The binder covered a surface of a plasmid stabilization protein from Gammaproteobacteria where the N-terminal strand lies beside a helical face bearing hydrophobic and charged side chains. The binder was a nanobody (VHH), numbered here sequentially along its chain. All structures and binding outcomes were computed, and no affinity measurement supports them.

Target sequence: MANYLVQKAASFRLDEIYQYSLNQWGEKKAKVYISELFDTFSTIEKNKLLSRSIPSEFSVRGYYYQHKKHFVYWKYLKSGEIGIVTILHQRMHQLKHFKNLPVV

Starting binder sequence: QVQLVESGGGLVQAGGSLRLSCAASGYTDSIKWMGWYRQAPGKERELVAGIYRNSGYTYYADSVKGRFTISRDNAKNTVYLQMNSLKPEDTAVYYCAASGYIGSSPDYWGQGTQVTVSS

Co-folded model of the target and the binder:
Amino acid sequence: MANYLVQKAASFRLDEIYQYSLNQWGEKKAKVYISELFDTFSTIEKNKLLSRSIPSEFSVRGYYYQHKKHFVYWKYLKSGEIGIVTILHQRMHQLKHFKNLPVV
Amino acid sequence: QVQLVESGGGLVQAGGSLRLSCAASGYTDSIKWMGWYRQAPGKERELVAGIYRNSGYTYYADSVKGRFTISRDNAKNTVYLQMNSLKPEDTAVYYCAASGYIGSSPDYWGQGTQVTVSS
């Protein structure tokens, strides 16, 4: 059983990434890329040491893992499971988005 | 504001098949995910399968992979769970669930449908 939760912001981002990928590369490639992101969530959950901590200067506790051109941001939940908080494209400015990460 | 109605449960012999249906009605535009949970007597409710509305990405619990298939008909706001190669361990009340996100507590639940798999 999966031990991660996909939170509201990440679910919205999955829809946006799918729509963008559909428009750019077609349905087949878009579905493959979404599947890769879900595989990445499983990889994060099974091997948390592959992730990096968000730098302390941002005053936000959490971790991130890069898959291709996207950063997957996650944190521990009170249950002990991990929450996938959001997904950002690598070209986006990290400081602004760390400060705006949704509270679980 | 959203109602979920399950159907298709029943009694079946081990190795058999059932198809569950869940029709969503009401204010469904906010739903991004639909799925199935199950609860066996004396156990906690567990996520069985789910599907995202837009991408069609499907998720399965390890215990049902290869045997169960979730699908959707967006025009009818309906999801289906095709359950093949059923085992006595699959005996449970199956609940449809819907949410704007995947969380520990989906926004909406159905009333449940009993599935009983006999030896």

In the starting model, Lys32 of CDR1 formed a salt bridge with target Asp15. In CDR2, Tyr52 lay against target Phe38, Ser55 against target Tyr18 and Ile34, and Tyr57 against target Ser35 and Phe38, while Tyr59 contacted target Ala2 and hydrogen-bonded to its backbone. In CDR3, Tyr101 met target Lys8, and Ile102 packed against target Val6 and shared a backbone hydrogen bond with it. Each candidate was compared with its parent sequence, the best design up to that point.

With Tyr57Leu, Tyr59Ser and Tyr101Arg, the binder was predicted to bind the target less avidly. The three tyrosines had contacted target Ser35, Phe38, Ala2 and Lys8. The candidate could not be placed reliably, so the loss of those aromatic contacts was only a possible explanation. The starting sequence remained the parent.

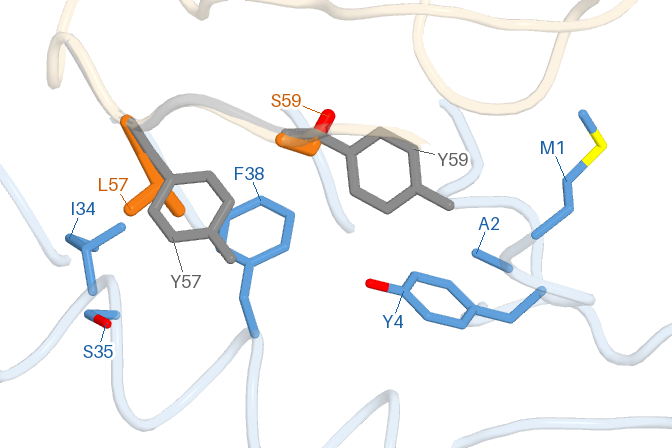
Tyr57Leu and Tyr59Ser overlaid on the parent pose near target Ala2, Ser35 and Phe38, with old side chains gray, new ones orange and target residues blue. In every panel, a dashed line is a polar contact in that particular model; the description keeps to bonds found in a majority of the models.

Lys32Arg with Ser104Gly was computed to favor complex formation strongly. Binder Arg32 kept the salt bridge to target Asp15 and added packing against it and Ser11, plausibly through its broader guanidinium group. In CDR3, Gly104 grazed target Leu5, where serine had made no lasting contact. Binder Trp33 and Leu47 also reached target Phe38 and Met1, respectively, and binder Tyr52 hydrogen-bonded to the backbone of target Leu14. Both edits were carried forward.

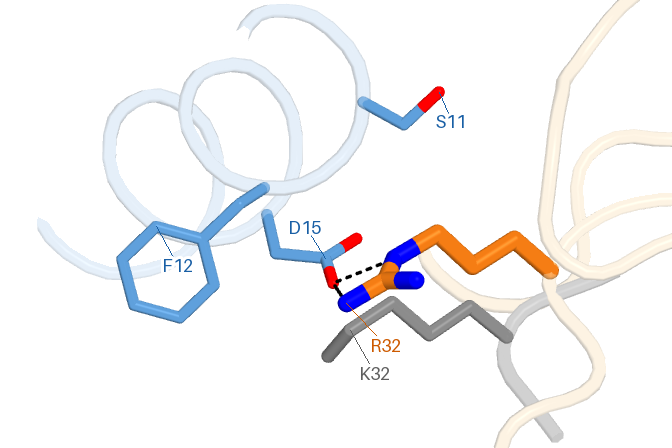
Lys32Arg beside target Ser11, Phe12 and Asp15.

The Tyr57Ile, Tyr101Glu form of the binder was predicted to grip the target far less tightly. In the parent sequence, Tyr57 lay on target Ser35 and Phe38, and Tyr101 on target Leu5 and Lys8. A carboxylate may have been poorly suited to the neighborhood of that leucine, but no dependable model of the complex emerged.

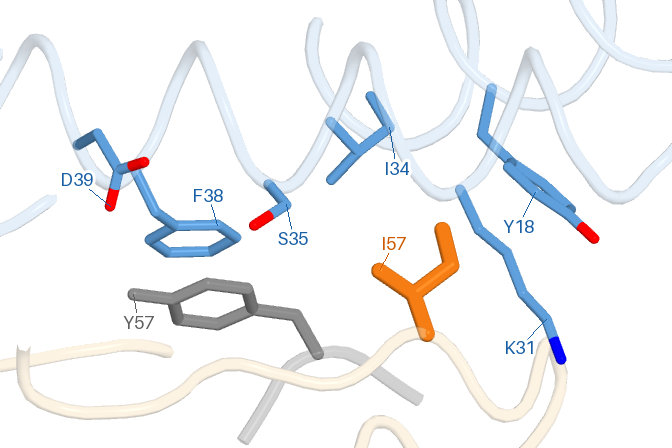
Tyr57Ile among target Lys31, Ile34, Ser35 and Phe38.

The Asn54Arg, Ser55Tyr, Tyr57Val and Tyr101Leu variant was expected to leave the binder better able to bind the target. Binder Asn54 had hydrogen-bonded to target Asp15 and touched Tyr18; arginine packed against both, formed a salt bridge with Asp15 and hydrogen-bonded to target Gln19. Binder Tyr55 retained the serine's contacts, extended to target Leu14 and Phe38, and hydrogen-bonded to the side chain and backbone of Asp15. Its ring and hydroxyl appeared well matched to a hydrophobic patch with an acidic rim. The compact Val57 added target Lys31 and Ile34 to the contacts at its position, whereas Leu101 kept only target Leu5. Binder Gly104 gained a backbone hydrogen bond with target Tyr4, although binder Arg32 and Trp33 lost their packing contacts. All four edits entered the parent sequence.

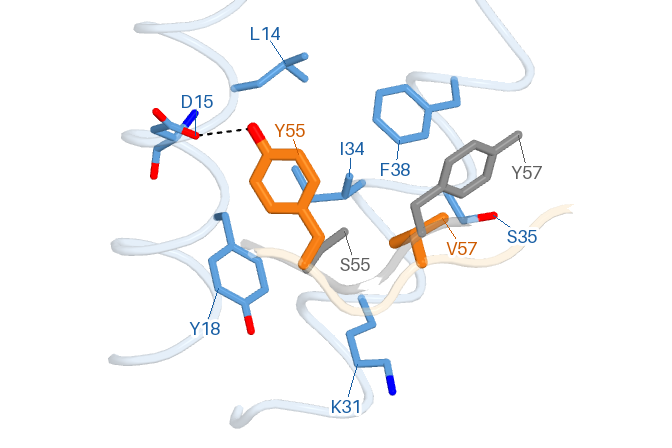
Ser55Tyr and Tyr57Val with target Leu14, Asp15, Tyr18, Ile34 and Phe38.

The binder with Tyr52Met, Arg54Asn, Tyr55Trp and Leu101Phe was predicted to bind much less avidly than the parent sequence. Its position on the target was uncertain. Asparagine could not preserve the salt bridge to target Asp15, and tryptophan, bulkier than tyrosine and lacking its hydroxyl, may have fitted poorly between target Leu14, Tyr18 and Phe38.

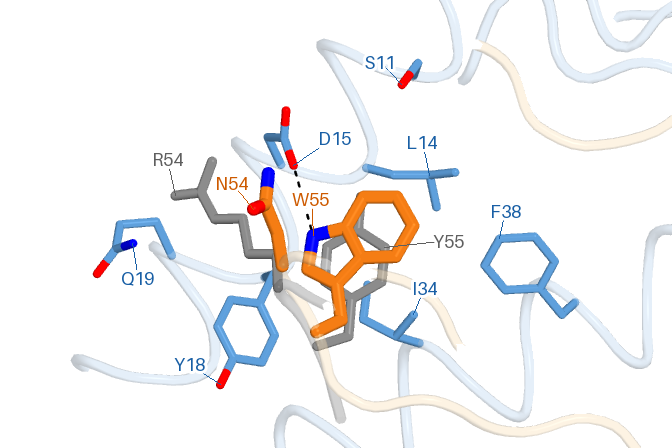
Tyr55Trp and Arg54Asn near target Leu14, Asp15, Tyr18 and Gln19.

Trp33Phe, Arg53Pro and Gly100Glu together seemed to enhance predicted affinity. These positions, in CDR1, CDR2 and CDR3 respectively, made no persistent target contact before or after editing. Binder Arg54 kept its salt bridge but lost its packing on target Asp15 and Tyr18 and its hydrogen bond to Gln19. The contacts did not explain the gain, although proline might have stiffened CDR2. The three edits were carried forward.

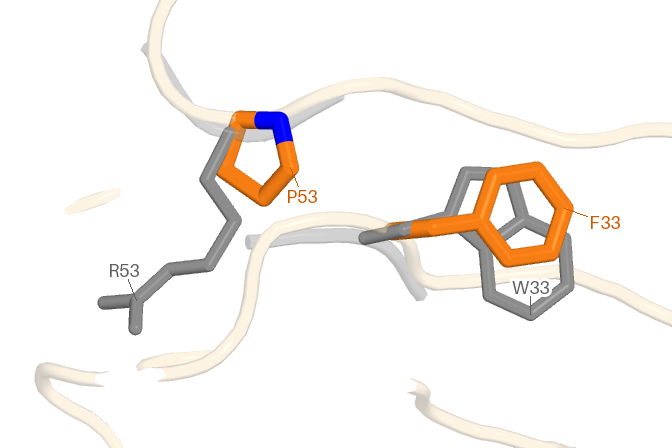
Trp33Phe and Arg53Pro, with no target residue near enough to be drawn.

With Tyr52Asp, Arg54Gly and Ile102Val, the binder was expected to bind far less avidly. Parent residues Tyr52 and Ile102 both lay against target Phe38, and Arg54 paired with target Asp15. No reliable arrangement was found for the candidate, but placing a charge beside the phenylalanine while removing a salt bridge was plausibly costly.

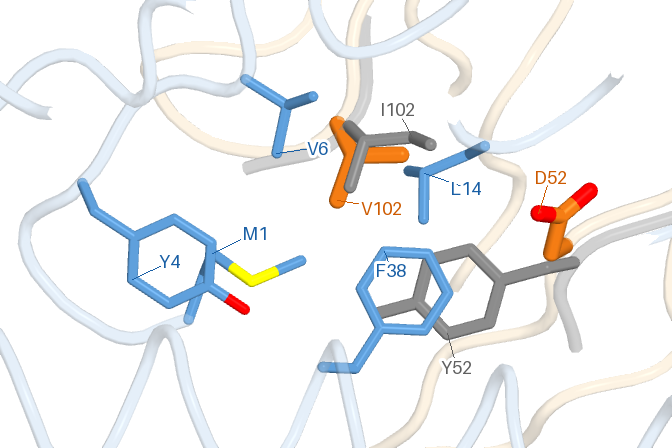
Ile102Val and Tyr52Asp near target Tyr4, Val6, Leu14 and Phe38.

Arg32Tyr, Tyr55Ser and Gly104Ser were computed to disfavor complex formation strongly. The edits removed a positive partner of target Asp15 and the ring that spanned the helical patch, and altered the residue whose backbone bonded to target Tyr4. Any of these could have mattered, since the new contacts were unresolved.

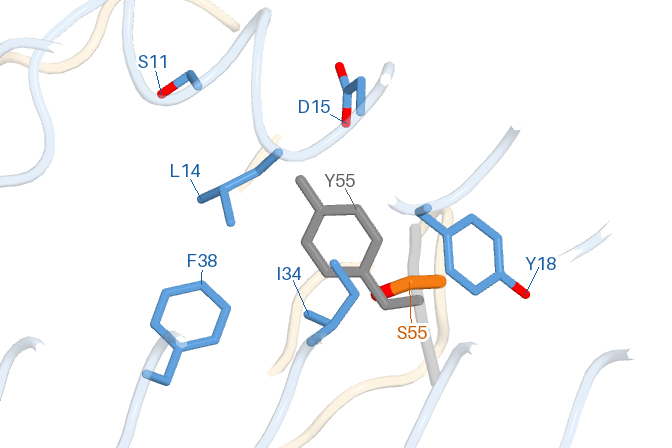
Tyr55Ser amid target Leu14, Asp15, Tyr18, Ile34 and Phe38.

The Arg54Ile, Tyr55Phe, Gly56Asn and Gly104Asn form was modelled as gripping the target much less tightly. Binder Phe55 kept the hydrophobic contacts of tyrosine but lost the hydrogen bond to target Asp15, and Ile54 only skimmed that aspartate and Tyr18. Binder Asn104 rested on target Leu5 without the backbone bond to Tyr4. New hydrogen bonds, from the Asn56 backbone to target Lys31 and from Arg32 to target Ser11, apparently did not compensate.

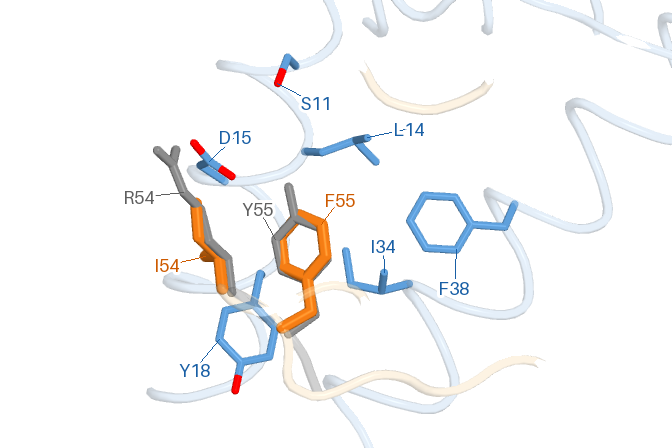
Tyr55Phe and Arg54Ile beside target Leu14, Asp15, Tyr18 and Phe38.

The Tyr55Ala, Ile102Val and Gly104Lys variant was predicted to be far less able to bind the target, and its placement was unreliable. Alanine was presumably too small to span target Leu14, Tyr18, Ile34 and Phe38 as tyrosine had. The CDR3 edits also changed both residues that paired with the target strand.

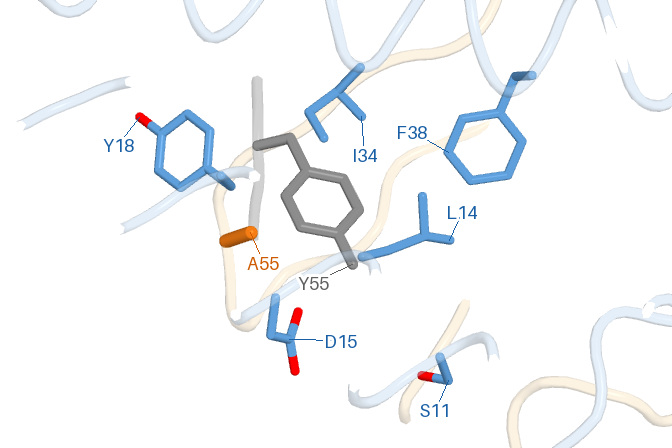
Tyr55Ala with target Leu14, Asp15, Tyr18, Ile34 and Phe38.

The binder with Arg32Tyr and Tyr52Asp was expected to bind far less avidly than the parent sequence. One edit removed a charge paired with target Asp15, and the other replaced a ring on target Phe38 with a carboxylate. Both ran against the local chemistry, although the modelled complex was too uncertain to confirm this reading.

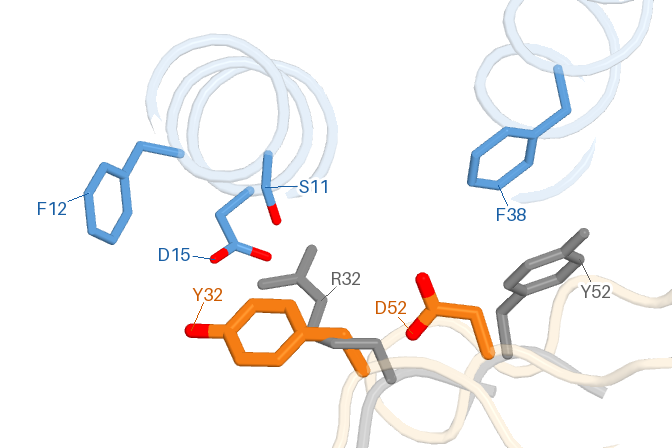
Arg32Tyr and Tyr52Asp near target Ser11, Phe12, Asp15 and Phe38.

Arg32Lys, Tyr55Leu, Ile102Thr and Gly104Asp seemed to diminish predicted affinity sharply. The new contacts could not be assigned. Lysine had paired with target Asp15 in the starting binder, but leucine could not supply the tyrosine's hydrogen bond to it, and the CDR3 edits introduced polar groups near the hydrophobic side chains of the target strand.

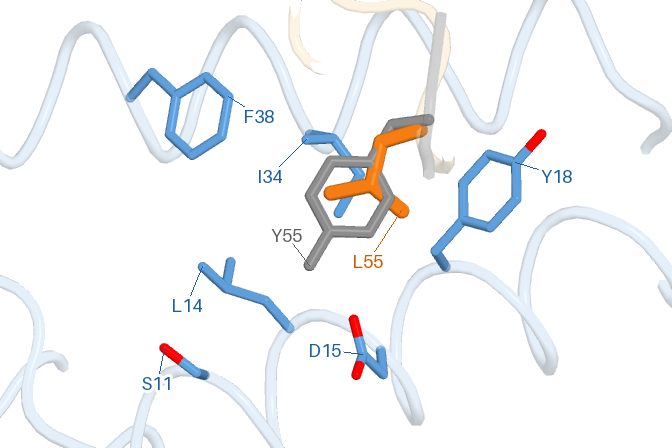
Tyr55Leu overlaid on the parent pose among target Leu14, Asp15, Tyr18 and Phe38.

With Arg54Asn, Tyr55Ser, Val57Tyr and Leu101Tyr, the binder was computed to bind much less avidly. These edits restored four starting residues, and no trustworthy binding geometry resulted. The outcome agreed with the earlier gain at the same positions, suggesting that the added contacts around target Asp15, Ile34 and Phe38 still mattered.

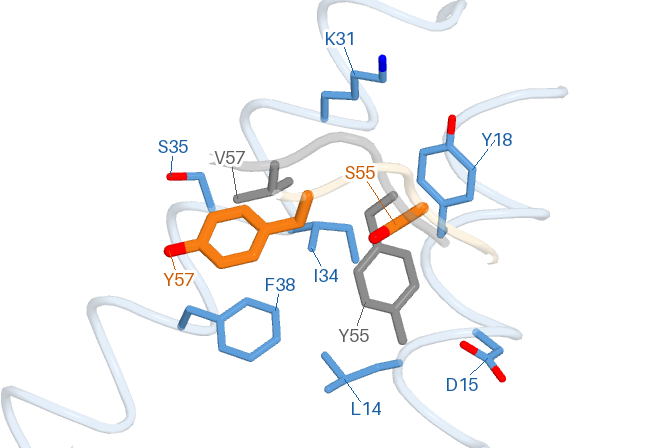
Tyr55Ser and Val57Tyr with target Asp15, Tyr18, Ile34, Ser35 and Phe38.

Pro53Arg, Arg54Ile, Val57Tyr and Gly104Ser were predicted to weigh heavily against complex formation. Binder position 53 still made no lasting contact, and Ile54 lay on target Asp15 and Tyr18 without a salt bridge. Binder Tyr57 lacked the valine's contacts with target Lys31 and Ile34, while Ser104 lost the bond to target Tyr4. The unedited Tyr55 also lost target Leu14 and its hydrogen bond to Asp15, suggesting that its seating depended on its neighbors.

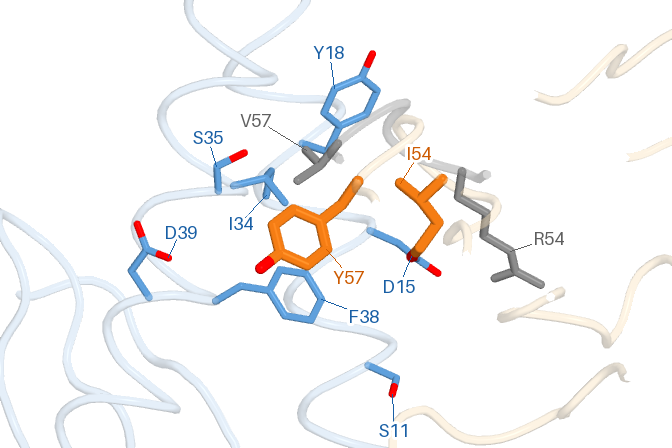
Val57Tyr and Arg54Ile near target Asp15, Tyr18, Ser35 and Phe38.

The Arg32Tyr, Val57Lys and Gly104Ile form was expected to grip the target far less tightly. Binder Tyr32 contacted target Ser11 and Asp15, with a hydrogen bond in place of the salt bridge. Binder Lys57 retained only target Phe38, perhaps being repelled by target Lys31. Binder Ile104 gained packing against target Leu5 but gave up the backbone bond to Tyr4.

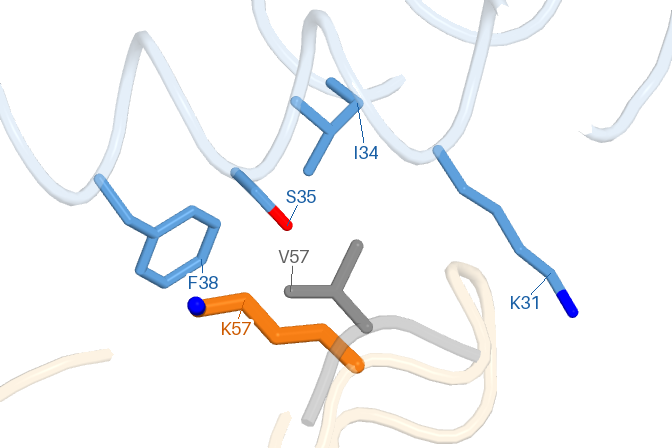
Val57Lys beside target Lys31, Ile34, Ser35 and Phe38.

The Arg54Asn, Ile102Thr variant was predicted to leave the binder less able to bind. Binder Thr102 preserved the backbone bond to target Val6 and the packing against Val6 and Phe38, whereas Asn54 only brushed target Asp15 and Tyr18. The missing salt bridge was the more visible explanation, although the polarity of threonine could also have contributed.

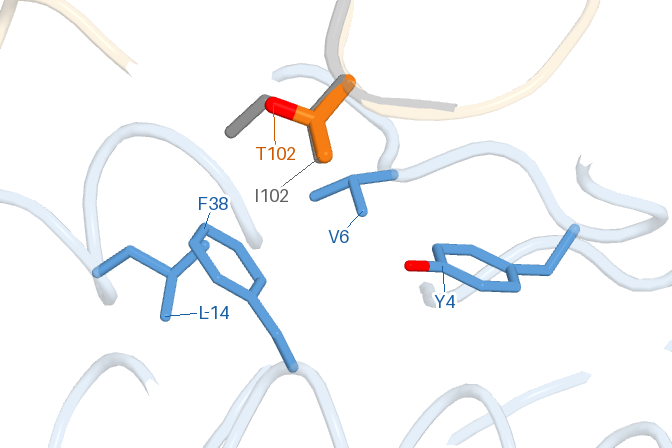
Ile102Thr with target Tyr4, Val6, Leu14 and Phe38.

The binder with Arg54Gln and Tyr55Met was computed to bind much less avidly than the parent sequence. Both positions lost their polar bonds to target Asp15. Methionine still reached target Tyr18 and Ile34 but no longer Leu14 or Phe38, suggesting that a flexible hydrophobic chain was a poor substitute for the phenol ring.

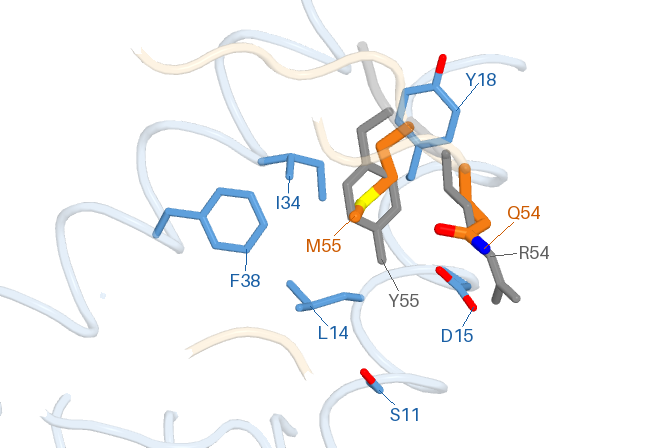
Tyr55Met and Arg54Gln among target Leu14, Asp15, Tyr18, Ile34 and Phe38.

Arg32Tyr with Tyr52Ile appeared to diminish modelled affinity greatly. Binder Tyr32 touched target Ser11 but did not engage Asp15 as arginine had. Binder Ile52 stayed against target Phe38, yet binder Val57 lost target Lys31 and Phe38, so a shift in CDR2 packing may have compounded the loss of charge.

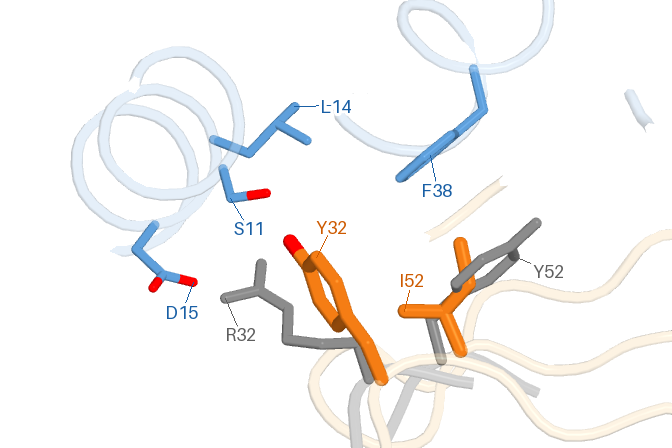
Arg32Tyr and Tyr52Ile near target Ser11, Leu14, Asp15 and Phe38.

With Tyr52Val, Arg54Phe, Leu101Ile and Ile102Trp, the binder was predicted to bind far less avidly. Binder Val52, Ile101 and Trp102 kept the same target partners as the residues they replaced. Binder Phe54 lay against target Asp15 without balancing its charge, and Val57 lost target Phe38. These losses offered a likely explanation, though a poorer fit at the other positions remained possible.

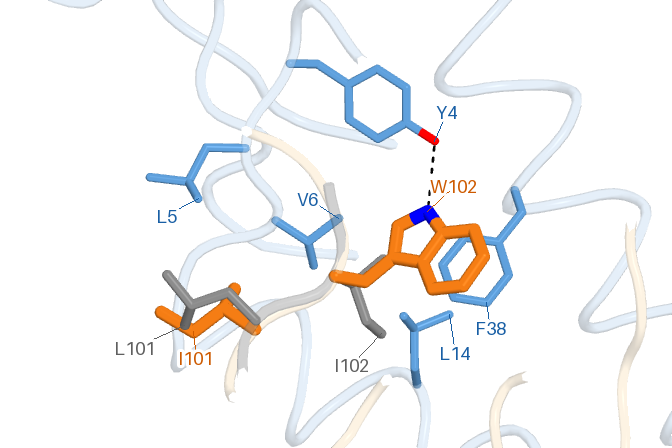
Ile102Trp and Leu101Ile beside target Tyr4, Leu5, Val6 and Phe38.

The best design was the candidate that added Trp33Phe, Arg53Pro and Gly100Glu to the earlier Lys32Arg, Ser104Gly, Asn54Arg, Ser55Tyr, Tyr57Val and Tyr101Leu. It was predicted to bind far better than the starting binder, and its interface was modelled with confidence.

Final binder sequence: QVQLVESGGGLVQAGGSLRLSCAASGYTDSIRFMGWYRQAPGKERELVAGIYPRYGVTYYADSVKGRFTISRDNAKNTVYLQMNSLKPEDTAVYYCAASELIGGSPDYWGQGTQVTVSS

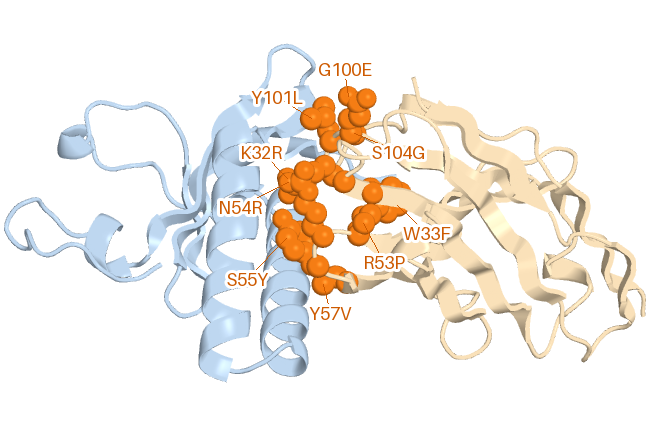
The whole final complex, with the target pale blue, the binder pale orange and side chains that differ from the start shown as orange spheres.

Overall, the predictions favored a binder that surrounded target Asp15, covered the adjoining hydrophobic patch and paired with the N-terminal strand. Because every candidate carried several edits, preferences at single positions were inferred. On the helical face, they pointed to arginine at binder positions 32 and 54 for salt bridges, and to tyrosine at 55, with its ring on target Leu14, Tyr18, Ile34 and Phe38 and a hydrogen bond to Asp15. An aromatic Tyr52 and a small, branched Val57 completed the binder's cover of target Phe38. Along the strand, the predictions favored aliphatic Leu101 and Ile102 against target Leu5 and Val6, and glycine at binder position 104, the only residue there seen to bond with the backbone of target Tyr4. They disfavored candidates that neutralized either arginine, replaced Tyr52 or Tyr55, exchanged Val57 for a bulky or charged residue, or added a side chain at position 104.